# Antibody Fv design against Ycf34

The target was Ycf34, a bacterial iron-sulfur protein, and the sequence used may be just one domain of it. The binding site spanned a helical stretch, a patch of largely hydrophobic strands, and loops bearing both acidic and basic side chains.

Target sequence: MCICVDCRWVDRCQAYHAVERQHGVDHLSDVPDFEPRSPRIHVSVMDLPGGGAGIEWDVRACSSFTPDPGRWGRLRPGQAVPD

Starting Fv: VH: QVQLQESGAELVRPGASVKLSCKASGYTFTSYDMNWVKQRPGQGLEWIGNIDPDDGETNYNQKFKDKATLTVDKSSNTAYIQLSSPTSEDSAVYYCTRGEIIDIYWGQGTTLTVSA VL: DIQLTQSPALMSASPGEKVTMTCSASSSDGLLYWYQQKPRSSPKPWIYLFTNLQSGVPARFSGSGSGTSYSLTISSMEAEDAATYYCQQHYDYLSTFGGGTKLELK

Predicted starting complex, target first:
């Protein structure tokens, strides 16, 4: 769902770093130093145990998107690309 | 350590040009957009606009498009806001803020008073 | 034009009460933030990207939302939580703030 996995910036991007945190995925980098311009997000709502509502979100478009298909997989060989 | 040091308080008469500054340190100045925010006494926050320090590209809140001009000086890591034809409605605290995604920092604010 | 409507504009809570304030956005595609401001101080980043607490923010705070309606919740009011809270949305190179919610200690 997140286009960032095919972006040249995926291992430096501040927006993707936040997506990793929100989804509980290991960070590609602890020090994201690239601020993307105008990321556009999609917000989904999830029911939490105990009756609260959680938010899940990902990046669907971004003005800084720079195509590098398969980049995430090359950085983490043998691991499934996060949804 | 990221710091945004804003210029000191200003007292100006209506119509006198004014330019406020925000000196950045502790990070790569051209890597983050700089934003400006207005707060009148006892009022809420209003976003004025932002500037990309790398190429000088600006985006403005339509309300401030004819009032404010944002610029940067890359050699001194300083962002500026210039207010045209100040009136009493421009009396406010002006903040600079760095960042739009994570790691957001605010300056201490500059009080501008426009008085007859 | 991005619009953010905060409600209520003013509220009070006693120590220990649950506090919830809301921020309604005109766009669901934007990034949402919350700030805390006390008198004579600059706004402090409080919650970033919908739900993430800034470093140093007490765990009694949380952010939530659905669609275009977002909330800041304090599970148990403390005296130091009395402040004005603002939401902010970034969307399409632009940004806007809500009108603020002033939270007073009852």
């Amino acid at each position: 769902m997140c286009i960032c996995v095919d972006c040249r910036w995926v291992d430096r991007c501040q927006a993707y770093h936040a997506v990793e945190r929100q989804h509980g995925v290991d960070h590609l980098s602890d020090v994201p130093d690239f601020e993307p311009r105008s990321p556009r997000i999609h917000v989904s709502v999830m029911d939490l145990p105990g009756g609260g509502a959680g938010i899940e979100w990902d990046v669907r478009a971004c003005s800084s998107f720079t195509p590098d298909p398969g980049r995430w997989g090359r950085l983490r060989p043998g691991q499934a690309v996060p949804d | 350590q990221v710091q945004l040091q804003e210029s000191g308080a200003e007292l100006v008469r209506p119509g006198a040009s004014v330019k406020l500054s925000c000196k950045a340190s502790g990070y790569t100045f051209t890597s983050y957009d700089m934003n400006w925010v207005k707060q009148r006494p006892g009022q809420g926050l209003e976003w004025i606009g932002n500037i990309d320090p790398d190429d000088g590209e600006t985006n403005y809140n339509q309300k401030f498009k004819d009032k404010a001009t944002l610029t940067v000086d890359k050699s001194s890591n300083t962002a500026y806001i210039q207010l045209s034809s100040p009136t009493s409605e421009d009396s406010a605290v002006y903040y600079c803020t760095r960042g739009e995604i994570i790691d957001i920092y605010w300056g201490q604010g500059t009080t501008l008073t426009v008085s007859a | 034009d991005i619009q953010l409507t905060q409600s209520p504009a003013l509220m009070s809570a006693s120590p220990g009460e649950k506090v919830t304030m809301t921020c309604s956005a005109s766009s669901s595609d934007g990034l949402l933030y919350w700030y805390q401001q006390k008198p004579r101080s600059s706004p402090k980043p409080w919650i970033y990207l919908f739900t993430n607490l800034q470093s140093g923010v007490p765990a009694r705070f949380s952010g939530s939302g659905s669609g275009t309606s977002y909330s800041l919740t304090i599970s148990s009011m403390e005296a130091e939580d009395a402040a004005t809270y603002y939401c902010q949305q970034h969307y399409d190179y632009l940004s806007t703030f809500g009108g603020g919610t002033k939270l007073e200690l009852k």

Nothing was measured in the lab: all structures and outcomes were computed. Binder residues carry H: (heavy chain) or L: (light chain), and unprefixed residues belong to the target. Numbering runs sequentially along each chain instead of following an antibody scheme. A script chose the changes, and each mutant was built on, and compared with, the best design so far.

## The strand patch and the helix

The first mutant was L:F50N. In CDR-L2, L:Phe50 lay against Ile41, Val43, Ile55 and Trp57. Binding was predicted to become much weaker, and the change was dropped. The mutant could not be placed reliably on the target. A small polar amide was probably a poor substitute for an aromatic ring covering this hydrophobic patch.

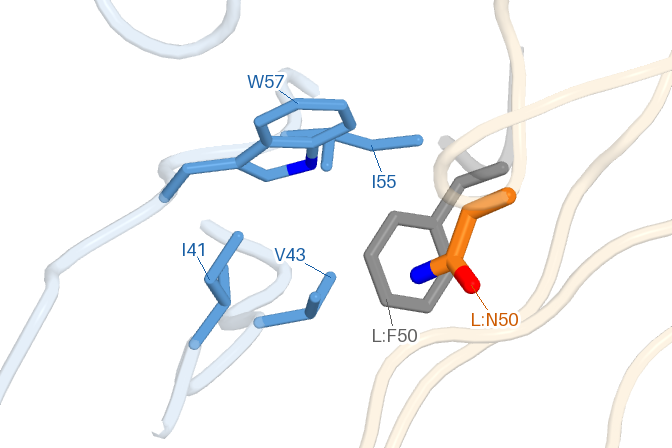
L:F50N beside Ile41, Val43, Ile55 and Trp57, with the old side chain gray, the new one orange and target residues blue, as in all close-ups. Dashes in these pictures mark polar contacts in a single prediction; the discussion ignores those that don't recur across predictions.

Next came H:Y32F + H:G99D + L:Y48F. H:Tyr32 hydrogen-bonded to Gln14 and rested on Glu35, H:Gly99 grazed Glu35, and the framework residue L:Tyr48 hydrogen-bonded to Arg21. The variant showed far poorer predicted binding and was discarded. No dependable complex emerged. Both hydroxyls had been removed and an acid placed near Glu35, and any of these could have been responsible.

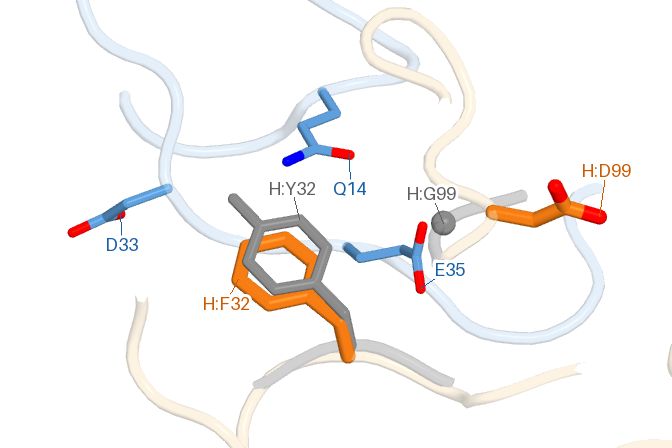
H:Y32F and H:G99D laid onto the earlier design's pose, with Gln14, Asp33 and Glu35.

L:N52Q lengthened a CDR-L2 side chain that only just reached Arg21. When it was introduced, modelled binding held about steady, so it was not kept. The glutamine lay against Arg21 and hydrogen-bonded to the backbone of Ala18, but these contacts brought no evident gain.

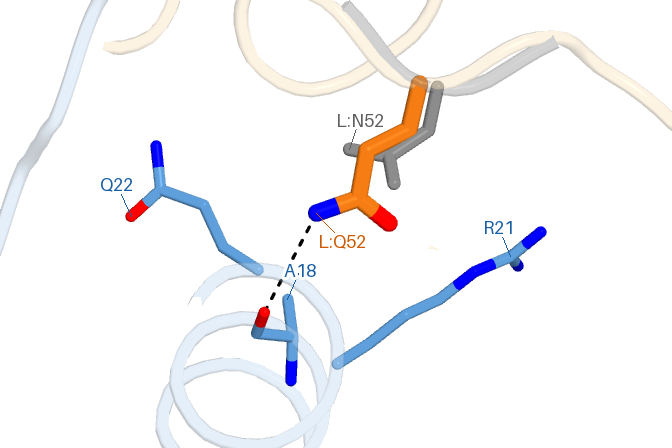
L:N52Q with Ala18, Arg21 and Gln22.

The same change returned in H:I102E + L:G30F + L:N52Q. H:Ile102 in CDR-H3 rested on Gln14, while L:Gly30 skimmed Ile41 and L:Asn52 skimmed Arg21. The predicted hold on the target was tighter, and all three changes were carried forward.

H:Glu102 still touched Gln14, and added a hydrogen bond to His17 and a salt bridge to Arg21. L:Gln52 packed against and hydrogen-bonded to Arg21, whereas L:Phe30 only brushed Ile41 and Val43. Elsewhere, H:Asp103 replaced H:Tyr32 as the hydrogen-bond partner of Gln14, L:Tyr48 lost its bond to Arg21, and L:Asp29 traded its backbone bond with Ile41 for contacts with His42. An acid facing histidine and arginine was a plausible source of the gain, but H:I102E was never tested alone.

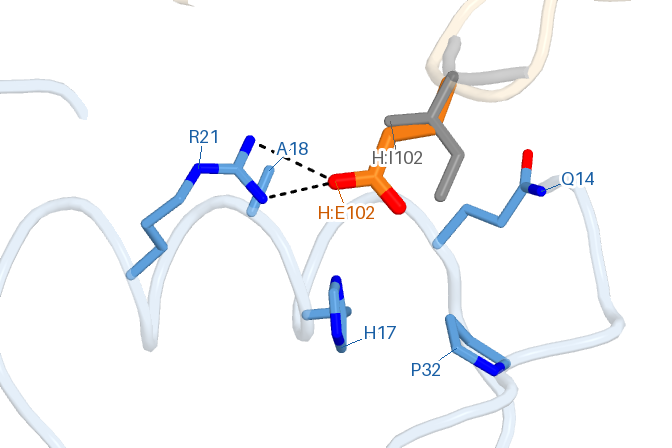
H:I102E with Gln14, His17, Ala18, Arg21 and Pro32.

## The loop rim

L:Y93W enlarged a CDR-L3 residue that sat against Ser38 and hydrogen-bonded to Ser63. Given this change, the binder was expected to bind worse, so the tyrosine stayed. Tryptophan kept both contacts and added a backbone hydrogen bond to Ser38, and H:Tyr32 regained Gln14. However, H:Ile101 came away from Ala15, and L:Gln52 stopped packing on Arg21. The larger ring may have shifted the Fv at the expense of the helix contacts.

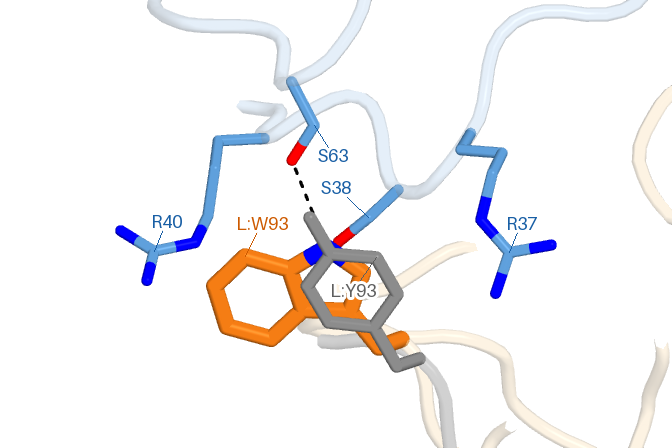
L:Y93W with Arg37, Ser38, Arg40 and Ser63.

H:S31N altered a CDR-H1 residue in glancing contact with the target's Asp33 and Glu35. The bottom line was essentially unaffected predicted binding, and the serine was retained. The asparagine hydrogen-bonded to the backbone of Asp33, but a bond at this edge of the site was probably worth little more than one to water.

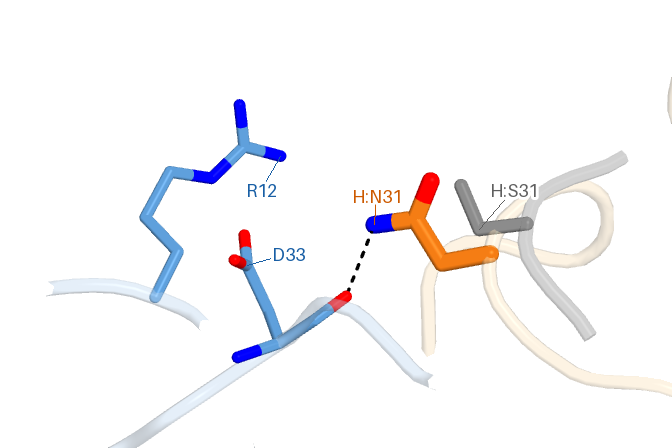
H:S31N with the target's Arg12 and Asp33.

## CDR-H3 and the light-chain face

H:G99S + H:E100D + H:E102I reworked CDR-H3. H:Gly99 lay at the edge of Glu35, and H:Glu100 made a backbone hydrogen bond to that residue despite their like charges. H:Glu102 engaged Gln14, His17 and Arg21. The changes were predicted to make binding much weaker, and none of them was kept. The prediction gave no reliable arrangement. Restoring isoleucine removed the charge facing Arg21, although the other changes could also have distorted the loop.

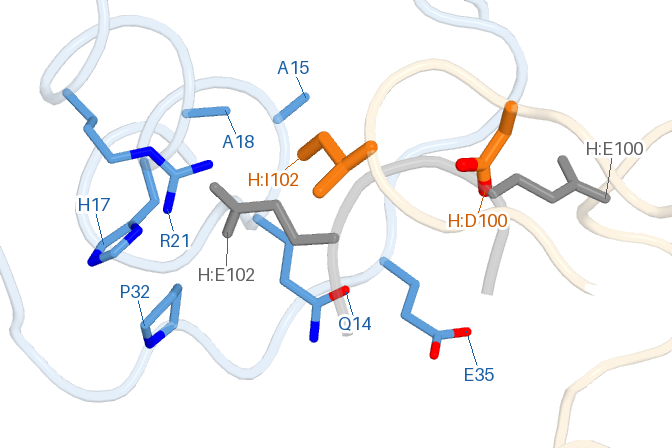
H:E102I and H:E100D with Gln14, Ala15, His17, Ala18, Arg21, Pro32 and Glu35.

H:E102D + L:L31S + L:T51Y involved both chains. H:Glu102 held its helix contacts, L:Leu31 lay against Ile41 and Trp57, and L:Thr51 lightly touched Ile55. This variant showed far poorer computed binding and was set aside. With no trustworthy complex to inspect, the cause remained open. Aspartate may have been too short to reach Arg21, serine too small and polar for the strand patch, or tyrosine too bulky.

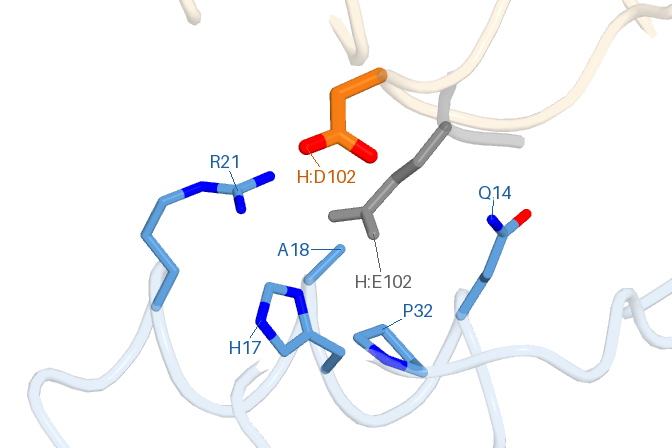
H:E102D laid onto the earlier design's pose, with Gln14, His17, Ala18, Arg21 and Pro32.

L:D29N + L:L49W + L:Y93L changed every light-chain CDR. L:Asp29 packed against Ile41 and His42 and hydrogen-bonded to His42 and the Val43 backbone. L:Leu49 touched Trp57, and L:Tyr93 contacted Ser38 and Ser63. When these changes were introduced, predicted binding declined sharply, and they were dropped. The mutant's position on the target was uncertain. Loss of the charge beside His42, crowding at Trp57 and loss of the hydroxyl near Ser63 were all possible causes.

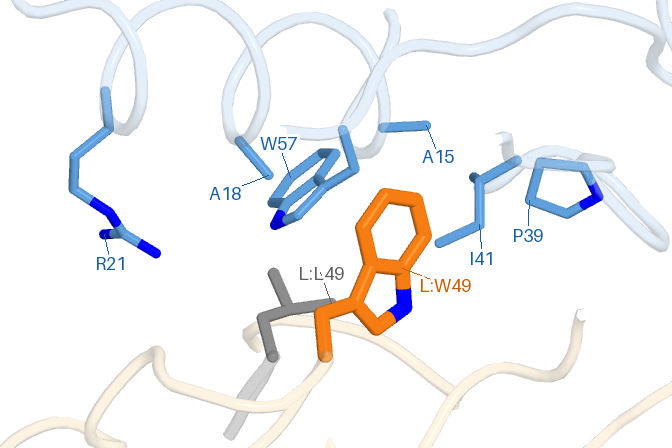
L:L49W with Ala15, Ala18, Arg21, Pro39, Ile41 and Trp57.

## Around Arg37

H:D54N neutralized a CDR-H2 residue that had no consistent contact with the target. The modelled hold was neither appreciably tighter nor looser, and the aspartate stayed. The asparagine made no stable contact either, which probably explained the indifference.

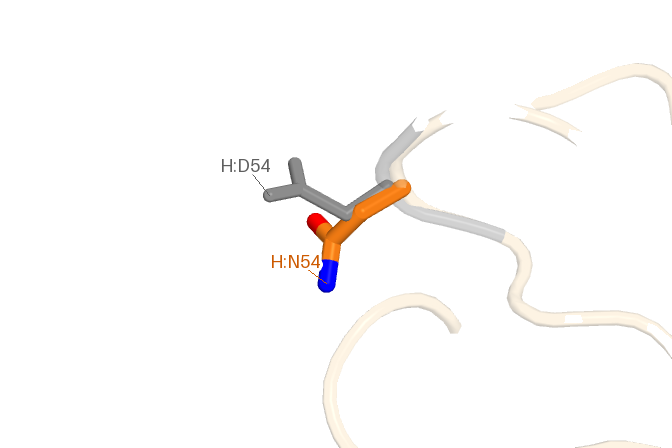
H:D54N, with no target residue close enough to be drawn.

H:D33Y replaced a CDR-H1 acid that formed a salt bridge with Arg37 and a backbone hydrogen bond with Glu35. With this change the binder was predicted to bind better, and the mutant became the best design so far. Tyrosine preserved the backbone bond and packed against Arg37, while H:Glu102 settled against His17. An aromatic ring can lie along an arginine side chain, and the swap also removed a negative charge near Glu35. Together these probably outweighed the lost salt bridge.

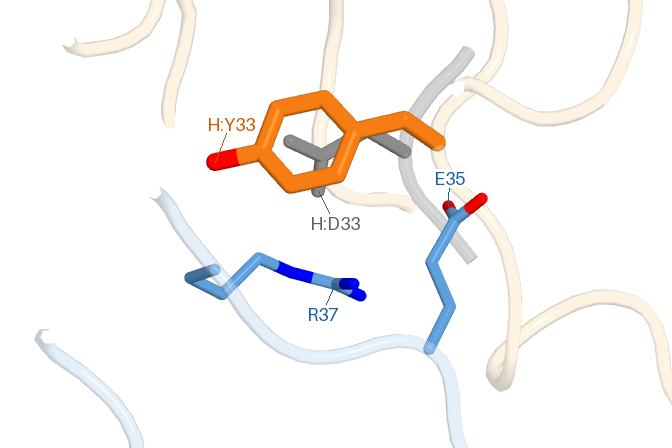
H:D33Y with Glu35 and Arg37.

H:D52L removed another salt bridge to Arg37, this time from CDR-H2. The bottom line was improved predicted binding, and the change was carried forward. Leucine packed against Arg37, which now formed salt bridges with H:Asp54, H:Asp55 and H:Glu57. The arginine apparently did well with uncharged side chains against it and nearby acids to pair with its charge.

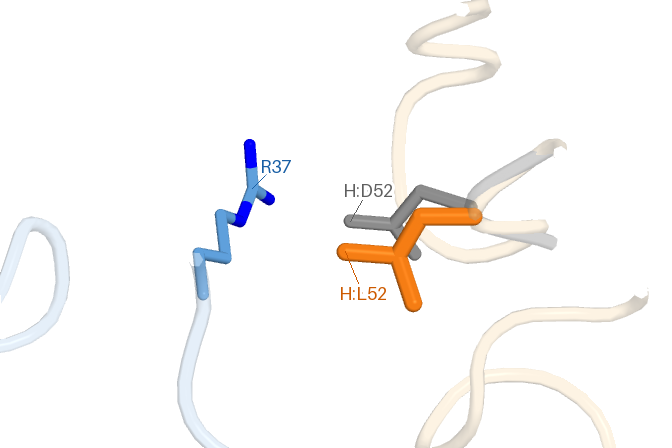
H:D52L with Arg37.

## The helix and the strand edges

H:E100P + H:E102L + L:Q52N came next. H:Glu100 supplied a backbone hydrogen bond to Glu35, H:Glu102 contacted His17, Ala18 and Arg21, and L:Gln52 leaned on Arg21. Binding was expected to get much weaker, so the changes were discarded. No convincing binding mode was found. Proline lacks a backbone NH and restricts loop shape, and leucine cannot pair with Arg21, but their effects could not be separated from each other or from that of L:Q52N.

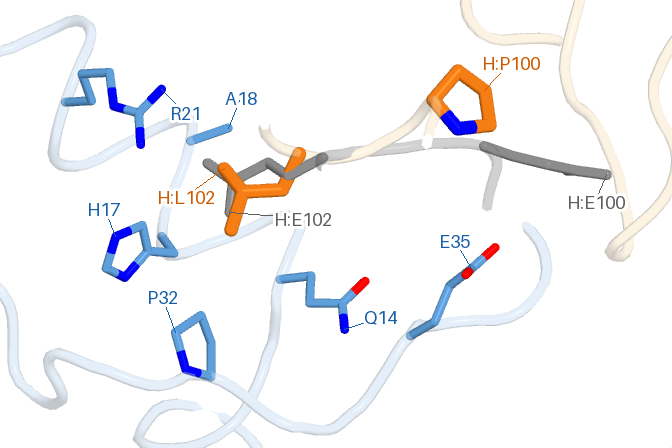
H:E102L and H:E100P with Gln14, His17, Ala18, Arg21, Pro32 and Glu35.

L:D29E lengthened the CDR-L1 acid that lay against Ile41 and His42 and hydrogen-bonded to His42 and the Val43 backbone. The variant showed poorer predicted binding and was not kept. Glutamate still touched Ile41 and made a backbone-to-backbone bond with it, but lost His42 and Val43. Packing shifted elsewhere too, with L:Leu31 leaving Trp57 and L:Tyr70 leaving Ile55. Since the charge was unchanged, the shorter reach of aspartate probably suited this strand better.

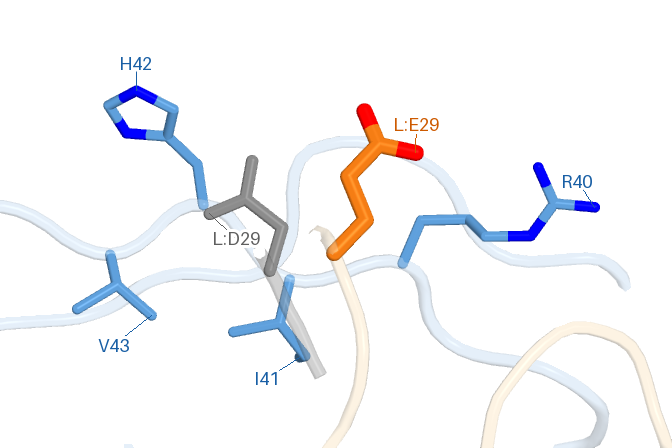
L:D29E with Arg40, Ile41, His42 and Val43.

L:T51N changed a CDR-L2 residue that made only faint contact with Ile55. When it was introduced, computed binding declined steeply, and the threonine stayed. The asparagine packed against Ile55 and hydrogen-bonded to Trp57, and L:Leu49 gained a backbone bond to Trp57. Meanwhile, H:Leu52 and H:Asp54 lost Arg37, and L:Asp29 lost its packing on Ile41. The local gains may have pulled the Fv out of position, though the contacts did not fully explain so large a drop.

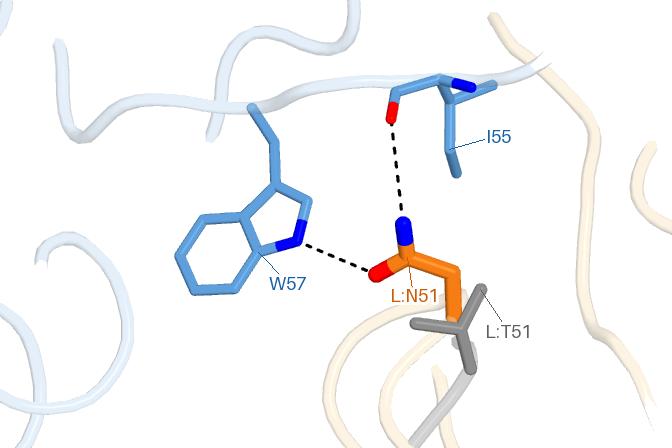
L:T51N with Ile55 and Trp57.

## CDR-H1 and the Glu35 loop

H:Y33D restored the starting residue, now alongside H:Leu52. H:Tyr33 had been packed against Arg37, with a backbone hydrogen bond to Glu35. The predicted hold was far looser, and the tyrosine was retained. Aspartate kept the backbone bond and regained its salt bridge, but placed a like charge close to Glu35. H:Asp54 and H:Asp55 also lost their salt bridges to Arg37. This supported the inference that the ring helped position the arginine while avoiding repulsion from Glu35.

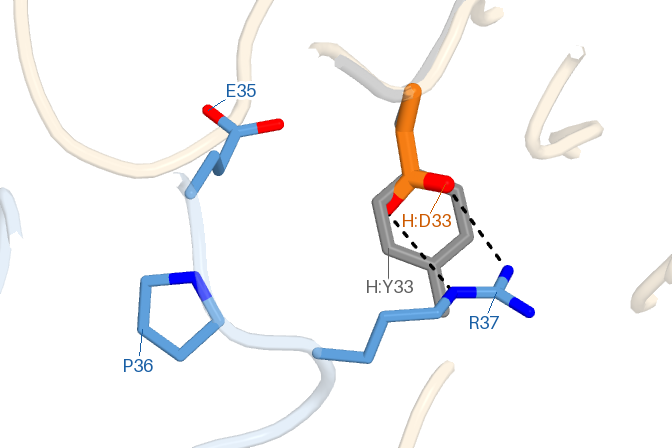
H:Y33D with Glu35, Pro36 and Arg37.

H:S31G removed a side chain that skirted the target's Asp33 and Glu35. With this change the binder was expected to bind about the same, and it was not adopted. Glycine only grazed Glu35. Serine, asparagine and glycine had now fared alike, suggesting that this side chain contributed little.

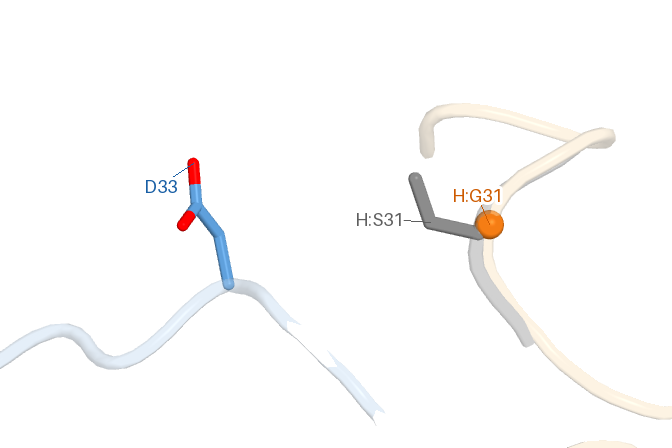
H:S31G with the target's Asp33.

## What the target wants from a binder

The best design overall carried H:D33Y + H:D52L + H:I102E + L:G30F + L:N52Q. It was predicted to bind far better than the starting Fv, and its interface was modelled with confidence.

Final Fv: VH: QVQLQESGAELVRPGASVKLSCKASGYTFTSYYMNWVKQRPGQGLEWIGNILPDDGETNYNQKFKDKATLTVDKSSNTAYIQLSSPTSEDSAVYYCTRGEIEDIYWGQGTTLTVSA VL: DIQLTQSPALMSASPGEKVTMTCSASSSDFLLYWYQQKPRSSPKPWIYLFTQLQSGVPARFSGSGSGTSYSLTISSMEAEDAATYYCQQHYDYLSTFGGGTKLELK

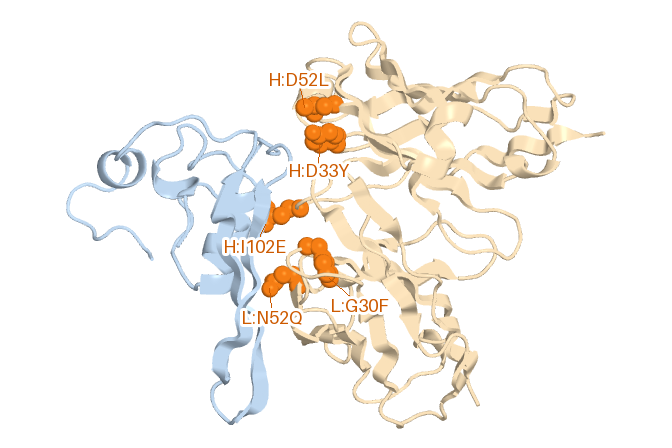
The whole final complex, with the target pale blue, the binder pale orange and the side chains that differ from the start as orange spheres.

On the strand patch of Ile41, Val43, Ile55 and Trp57, the predictions favored hydrophobic cover. The aromatic L:Phe50 was central, supported by L:Leu31, L:Leu49 and L:Tyr70. Around it, they preferred the short acid L:Asp29 at His42 and threonine over asparagine at L:51. L:Tyr93 was favored over tryptophan at Ser38 and Ser63, and the untested L:Asp92 paired with Arg40.

At Arg37, the predictions favored packing from H:Tyr33 and H:Leu52, with the CDR-H2 acids supplying salt bridges. At the helix, they favored designs with H:Glu102 reaching His17 and Arg21, although that evidence came only from combined changes. H:Glu100 and H:Ile101 held Glu35 through backbone hydrogen bonds, while H:31 tolerated each small residue tried.

The predictions argued against a small polar residue at L:50, an acid at H:33 beside Glu35, and a longer acid at L:29. They also cautioned against judging a change by its new hydrogen bonds, since several mutants gained one locally while their predicted binding stayed level or fell.